The target is a DUF4313 domain-containing protein from Bacteroidales, and the sequence used here may be just one domain of it. The site spans helix, strand and loop, mixing hydrophobic side chains with basic ones.

Target sequence: MIMAKKVIKVGGCKFILLRWRDKWVFPLISYYLSGKDSPIYFALFSWNLKEGKFVRETTVTINFPKKPRGFCCQFVDTQNNGSSIIDWLVDNGFGLETKRSVTSGLTSYPEFYFVGGVNFHKYRRFCDDHPEISKFLRI

The starting design is an 88-residue minibinder: GIDPEIEMARFARGLVELLEANLGDVKAAAKAVKSVTAAYLFNMELPDAKPDKEFVKSLEEALKIVEKTGDIQKAVDKLKKKYSKFFQ

A model of the two together, with the target as the first chain:
């Protein structure tokens, strides 16, 4: 189940979906507007056949624009996704854990180094090369 | 199209930050160098790109330093010196 892949065609593009929990998801990679060095936005979308749209299942990253962050790193929202999301990112080749974190209130959010992940670059390049993906996202 | 020099800077800076976060952990540092090397090579195998051979050699040399000596700071210093234009 983990590391399984599924391919769907939408609008003439082949989307490679990954297994996350009981869902087939597409990792969408973009960037937050606020913060130094284009902070990475990483979210998981599923295909809703009835609507003909990708629906956001979760936002994996969390952005703290004014807190220190490693270059090409981003904080992971383990509060909303559980710590298992870190294992999922590593297992699917999206990068490496750092030993750093940020605290906001009573919650600590681990830092993740995405640039060390082969699959991060695969999906980043796909998203960069296909701006038309936006037509298939539910607003 | 991404500029190969910009990509090289991205990978060099990112690796150094990872190494500096793991100065006392040779196993984690070696894993970081191996993972960044694999990601760089994959990224540069896409159409219209090819890897910089001197950079690949520098990454392999950094791995040797970490694995053979355990001196992660030496690997960092060598990368920063050779690619100083990326570390302003």
């Amino acid at each position: 189940m983990i590391m399984a892949k599924k391919v769907i065609k939408v609008g003439g593009c082949k989307f490679i979906l990954l297994r996350w929990r009981d869902k087939w998801v597409f990792p969408l990679i973009s960037y937050y507007l606020s913060g130094k060095d284009s902070p990475i936005y990483f979210a998981l979308f599923s295909w809703n056949l009835k609507e003909g749209k990708f629906v956001r299942e979760t936002t994996v990253t969390i952005n703290f624009p004014k807190k220190p962050r490693g270059f090409c790193c981003q904080f992971v929202d383990t509060q909303n996704n559980g710590s298992s999301i870190i294992d999922w990112l590593v297992d699917n080749g999206f990068g490496l854990e750092t030993k750093r974190s940020v605290t906001s209130g009573l919650t600590s959010y681990p830092e993740f180094y995405f640039v060390g992940g082969v699959n991060f670059h695969k999906y980043r390049r796909f998203c960069d090369d296909h701006p038309e993906i936006s037509k298939f996202l539910r607003i | 199209g991404i500029d190969p020099e910009i990509e090289m800077a991205r990978f060099a800076r990112g690796l150094v930050e990872l190494l500096e976060a793991n100065l006392g952990d040779v196993k984690a540092a070696a894993k970081a160098v191996k993972s960044v090397t694999a990601a760089y090579l994959f990224n540069m195998e896409l159409p219209d790109a090819k890897p910089d051979k001197e950079f690949v050699k520098s990454l392999e040399e950094a791995l040797k330093i970490v694995e053979k000596t355990g001196d992660i700071q030496k690997a960092v210093d060598k990368l920063k010196k050779k690619y100083s234009k990326f570390f302003q």

Nothing here has been assayed: the structures and all changes in binding are a model's predictions.

The binder presents two helices. Helix 1 uses R10, F11, R13, E17 and L18 to cover a surface that includes target F71, C72, Y113 and V115. Helix 2 lays S35, V36, A39, F42 and L46 along a path from target L96, past G116 and V118, to R125. Each variant makes a substitution in the running best, initially the starting design.

## Variant 1: F42W

F42W, in helix 2, leaves computed binding about level. The phenylalanine rests against target V118 and K122, and tryptophan keeps both while reaching H121. The larger ring seems to fit without adding anything useful, so F42 stays.

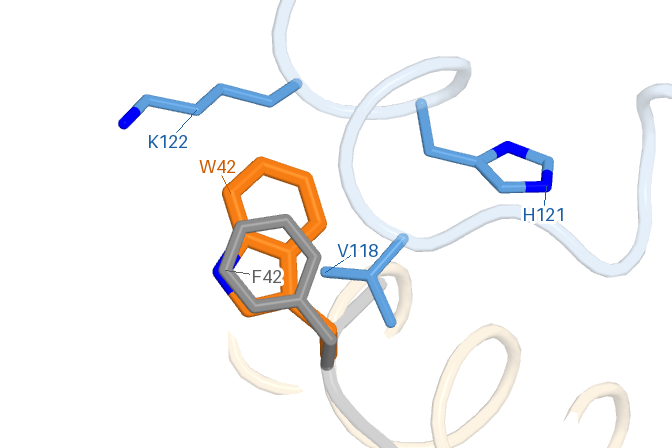
F42W, with the old side chain gray, the new one orange, and target V118, H121 and K122 blue. These views use one predicted model apiece and draw its polar contacts as dashes; the text counts only contacts that most of the models share.

## Variant 2: S35N

S35N, also in helix 2, is predicted to bind about as well and is not kept. Serine touches target L96 and hydrogen-bonds to the G116 backbone, whereas asparagine retains only the L96 contact. That hydrogen bond appears dispensable, at least with another polar residue in place.

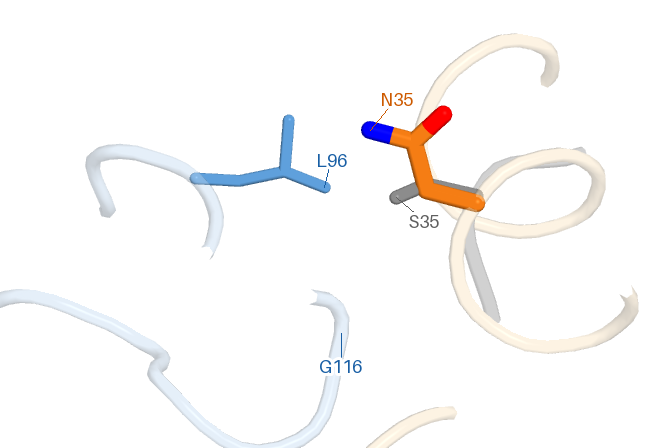
S35N beside target L96 and G116.

## Variant 3: G14N

With G14N in helix 1, computed binding goes down. Glycine only grazes target Y113, and the asparagine variant cannot be placed reliably. Perhaps the helix passes too close to the target here to accommodate a side chain.

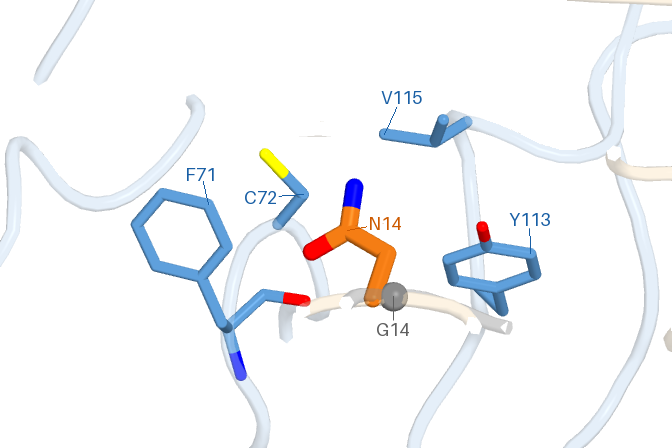
G14N with target F71, C72, Y113 and V115.

## Variant 4: D25N

D25N makes no real difference by the score. This binder loop position has no lasting contact with the target as either residue, which probably explains why removing its charge matters so little. D25 stays.

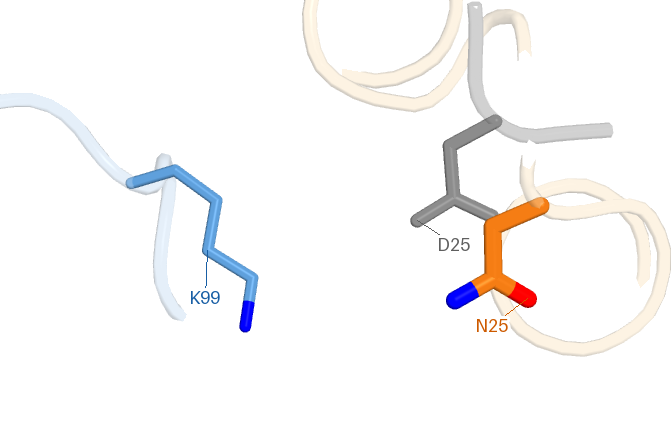
D25N shown with target K99.

## Variant 5: L15P

L15P is predicted to diminish binding. The leucine makes only glancing contact with target Y113, yet with proline the complex becomes uncertain. Proline lacks the backbone NH that a helix relies on, so distortion of helix 1 is a likelier cause than lost packing.

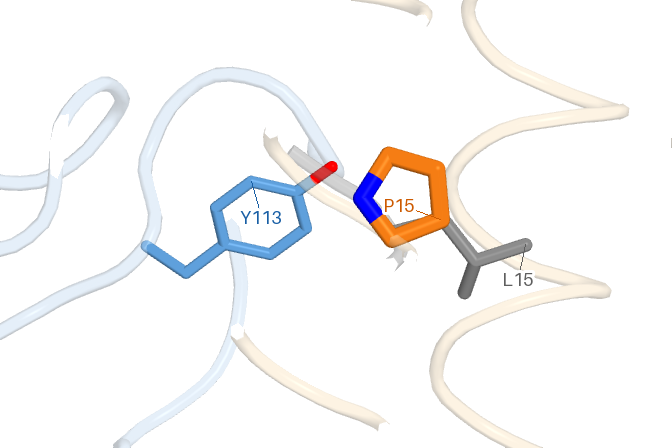
L15P and target Y113.

## Variant 6: G14I

G14I is inferior by the score. Where glycine just brushes target Y113, isoleucine yields no dependable binding arrangement. A hydrophobic residue fares poorly as the polar one does, suggesting that size is the difficulty.

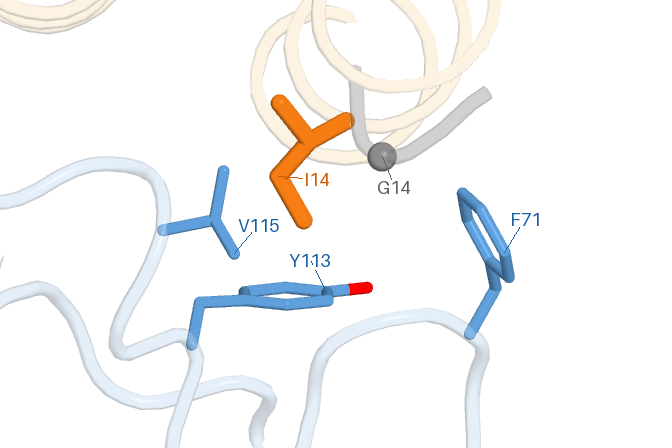
G14I among target F71, Y113 and V115.

## Variant 7: G14K

G14K is predicted to bind worse. Lysine is flexible, but putting it in place of the glycine near target Y113 again leaves the binder's position unresolved. Crowding remains the simplest reading, and the starting design is still the running best.

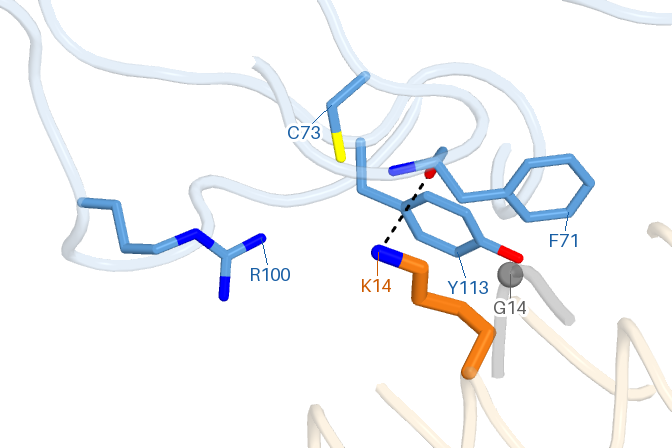
G14K with target F71, C73, R100 and Y113.

## Variant 8: R10K

R10K, in helix 1, is predicted to boost binding and becomes the running best. Arginine lies against target C72. Lysine keeps that contact, adds F71, and makes a backbone hydrogen bond with target Y113. On helix 2, binder N43 also gains a backbone hydrogen bond with target R125. Lysine's compact amine may fit where the broad guanidinium cannot, while preserving the charge.

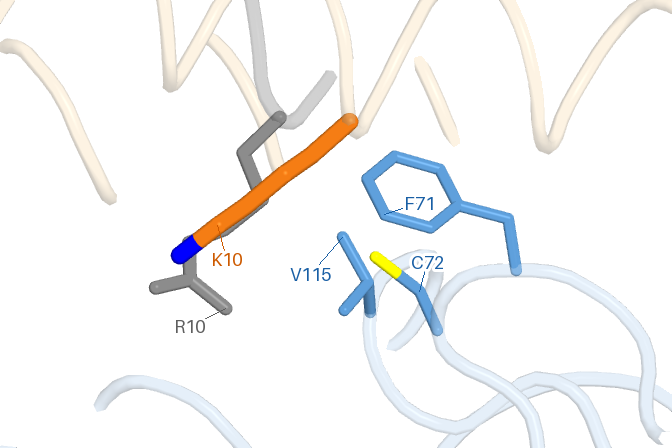
R10K beside target F71, C72 and V115.

## Variant 9: G14I

G14I, now on top of R10K, sends computed binding sharply down. Glycine still skims target Y113, and isoleucine again gives no trustworthy complex. The lysine a turn away apparently opens no extra room.

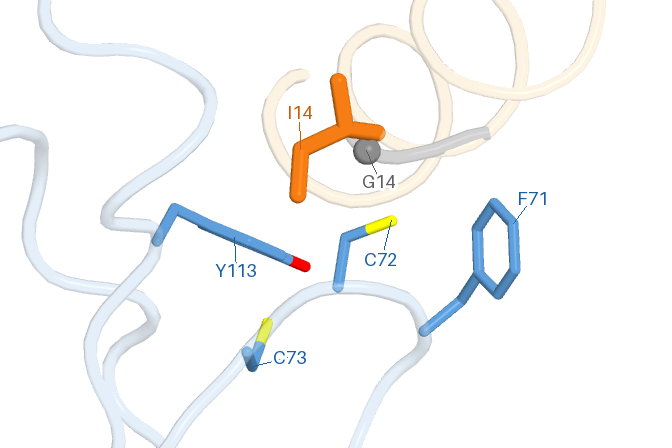
G14I with target F71, C72, C73 and Y113.

## Variant 10: G14Y

G14Y is far inferior by the score. A ring replacing the glycine could in principle stack on nearby target Y113, but no reliable arrangement emerges. Amide, branched, charged and aromatic side chains all do poorly here, consistent with a lack of space.

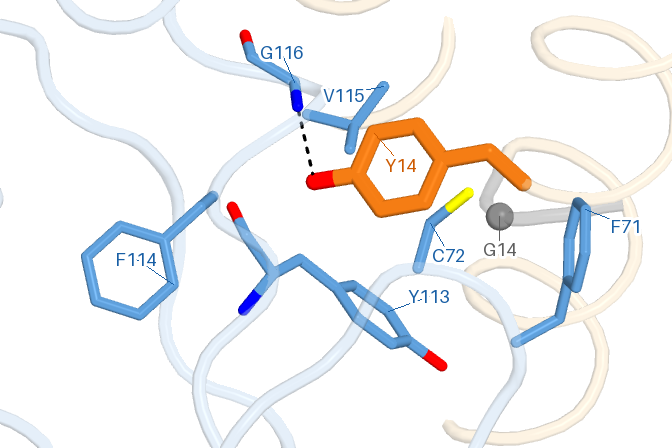
G14Y amid target F71, C72, Y113, F114, V115 and G116.

## Variant 11: S84K

Computed binding holds steady with S84K, which is not carried forward. Neither serine nor lysine in this binder loop engages the target consistently, so the added charge presumably has little to act on.

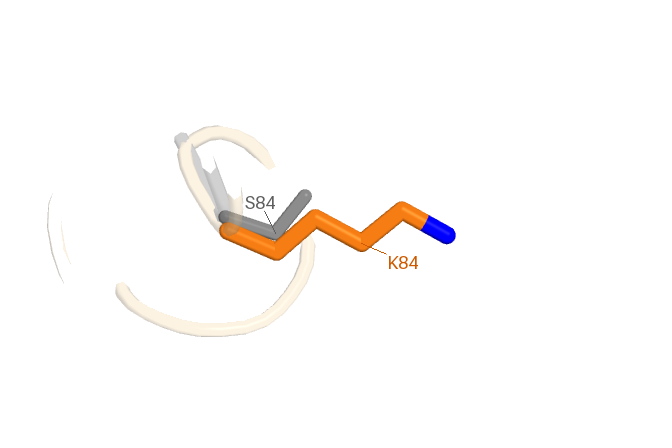
S84K, with no target residue close enough to draw.

## Variant 12: P47N

P47N, in helix 2, is predicted to bind far better and joins R10K in the running best. Proline has no stable target contact, while asparagine hydrogen-bonds to target R125. Its binder neighbour L46 gains packing against target H121 and a backbone hydrogen bond with R125, as binder N43 loses its own bond to that arginine. An amide oxygen suits a guanidinium, and removing proline may also let the helix settle differently. This variant does not separate the two effects.

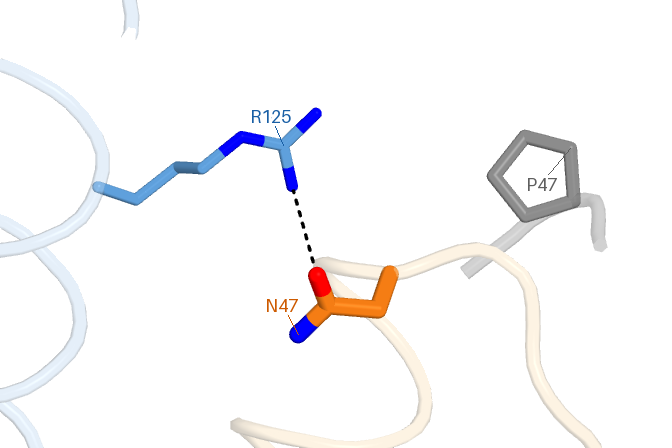
P47N and target R125, with the old binder laid onto the new pose.

## Variant 13: D3N

D3N is about equal to the running best by the score, so D3 stays. The position lies in a loop near the binder's N terminus, where neither the acid nor the amide holds on to the target.

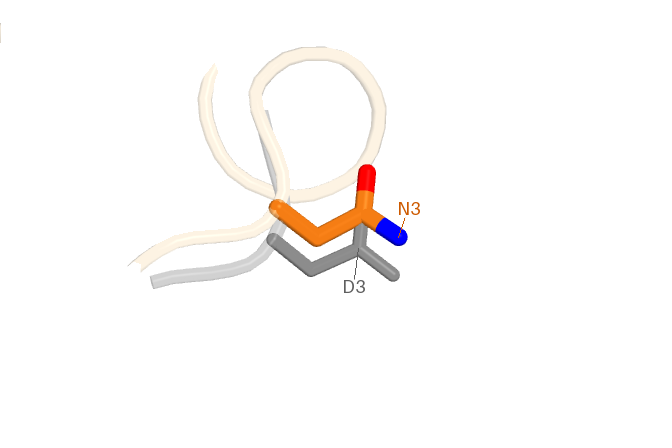
D3N, with no target residue within drawing range.

## Variant 14: V36W

V36W is predicted to diminish binding greatly. This helix 2 valine only lightly meets target Y113 and G116, and the tryptophan variant has no well-defined placement. Light contact need not mean spare room: the indole probably cannot fit between the two proteins.

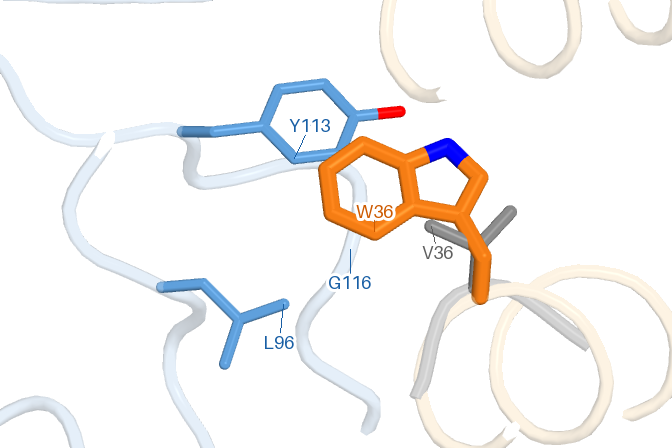
V36W laid onto the earlier design's pose, with target L96, Y113 and G116.

## Variant 15: S35V

Computed binding goes down steeply with S35V. Valine still touches target L96 but loses serine's hydrogen bond to the G116 backbone. Further along, binder A39 loses target G117 and binder F42 loses target H121, contacts present in the running best. Since S35N gives up the same bond harmlessly in the starting design, its loss alone is an unlikely explanation. A branched, nonpolar group may sit badly against the target backbone and displace helix 2.

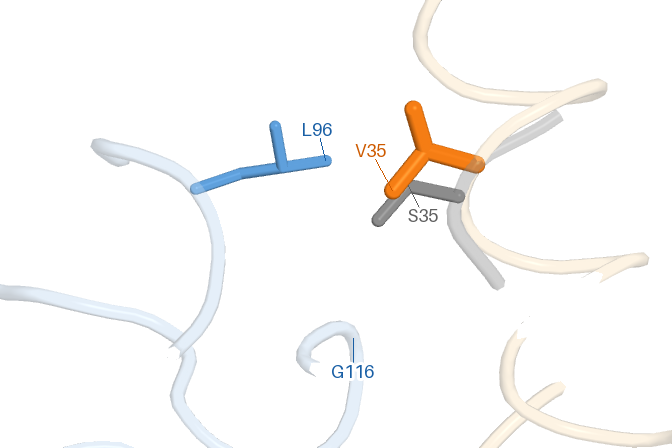
S35V next to target L96 and G116.

## Variant 16: A32Q

A32Q, in helix 2, is predicted to bind worse. Alanine scarcely reaches target L96, whereas glutamine packs against it, so the contacts do not explain the decline. A32 stays.

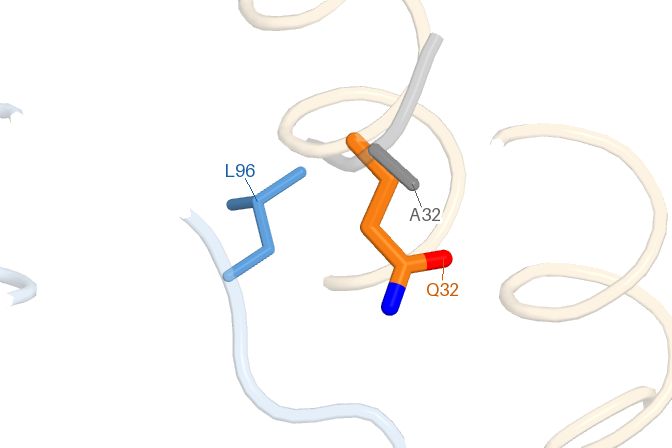
A32Q beside target L96.

## Variant 17: R13L

R13L leaves predicted binding essentially unchanged and is not adopted. Both side chains lean from helix 1 onto target F71, which suggests that arginine's hydrocarbon stem matters more here than its charge.

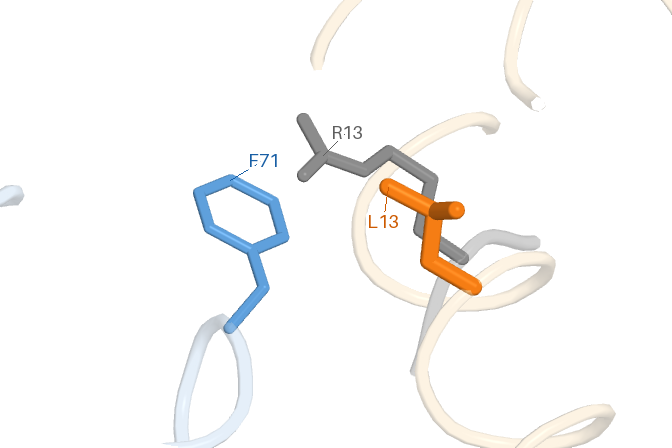
R13L alongside target F71.

## Variant 18: K10F

K10F is much inferior by the score. Phenylalanine keeps lysine's contacts with target F71 and C72 and adds V115 and H121. Binder E17 also gains packing against target G70 and F71, and binder A21 against target R100. On helix 2, however, A39 loses target G117 and F42 loses target H121. The ring may tip the binder toward helix 1 at the expense of helix 2, and losing the amine may cost something too. K10 stays.

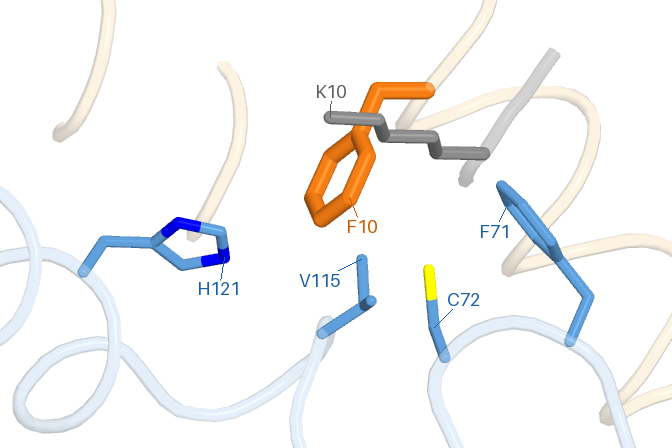
K10F with target F71, C72, V115 and H121.

## Variant 19: E17M

With E17M in helix 1, computed binding goes up by a wide margin, and the substitution is kept. In the running best, glutamate forms a salt bridge with target R100. Methionine trades this for packing against target C73, T98, R100 and Y113. A flexible nonpolar chain plausibly gains more by filling this patch than a carboxylate does by pairing charges, given the cost of shedding water.

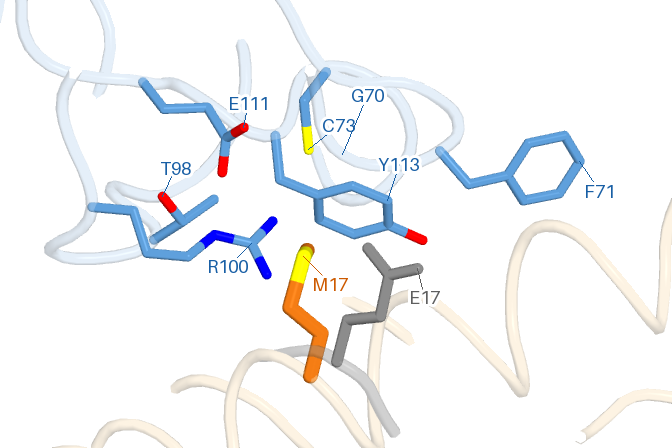
E17M among target G70, F71, C73, T98, R100, E111 and Y113.

## What the target wants

The best design carries R10K, P47N and E17M. It is predicted to bind far better than the start, and its interface is modelled with confidence.

Final sequence: GIDPEIEMAKFARGLVMLLEANLGDVKAAAKAVKSVTAAYLFNMELNDAKPDKEFVKSLEEALKIVEKTGDIQKAVDKLKKKYSKFFQ

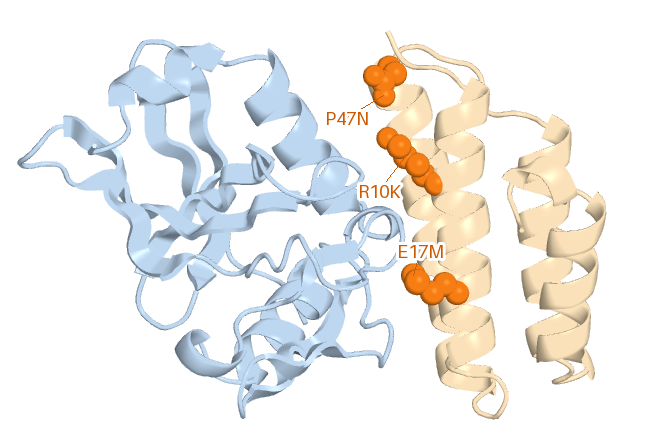
The final complex, with the target pale blue, the binder pale orange, and side chains that differ from the start as orange spheres.

On binder helix 1, the predictions favor lysine at position 10, against target F71 and C72, and methionine at 17, in the patch beside target Y113. Between them, glycine at 14 is preferred to every replacement tried. Position 13 covers target F71 with either arginine or leucine. Binder F11 and L18 supply further hydrophobic packing, though neither is varied.

On binder helix 2, they favor alanine at 32, a small polar residue at 35, compact valine at 36, and an aromatic ring at 42 over target V118, H121 and K122. Asparagine is preferred to proline at 47. Its own hydrogen bond is not among the final contacts, while binder L46 still holds target H121 and R125, so the benefit may be partly indirect. Binder A39 adds packing, and binder N43 hydrogen-bonds to target H121 and R124.

The predictions argue against bulk at binder positions 14 and 36, proline at 15, glutamine at 32, valine at 35 and phenylalanine at 10, even where the substitution adds contacts. They are indifferent to the charge changes tried in loops that do not engage the target, and favor side chains that let both helices stay seated together.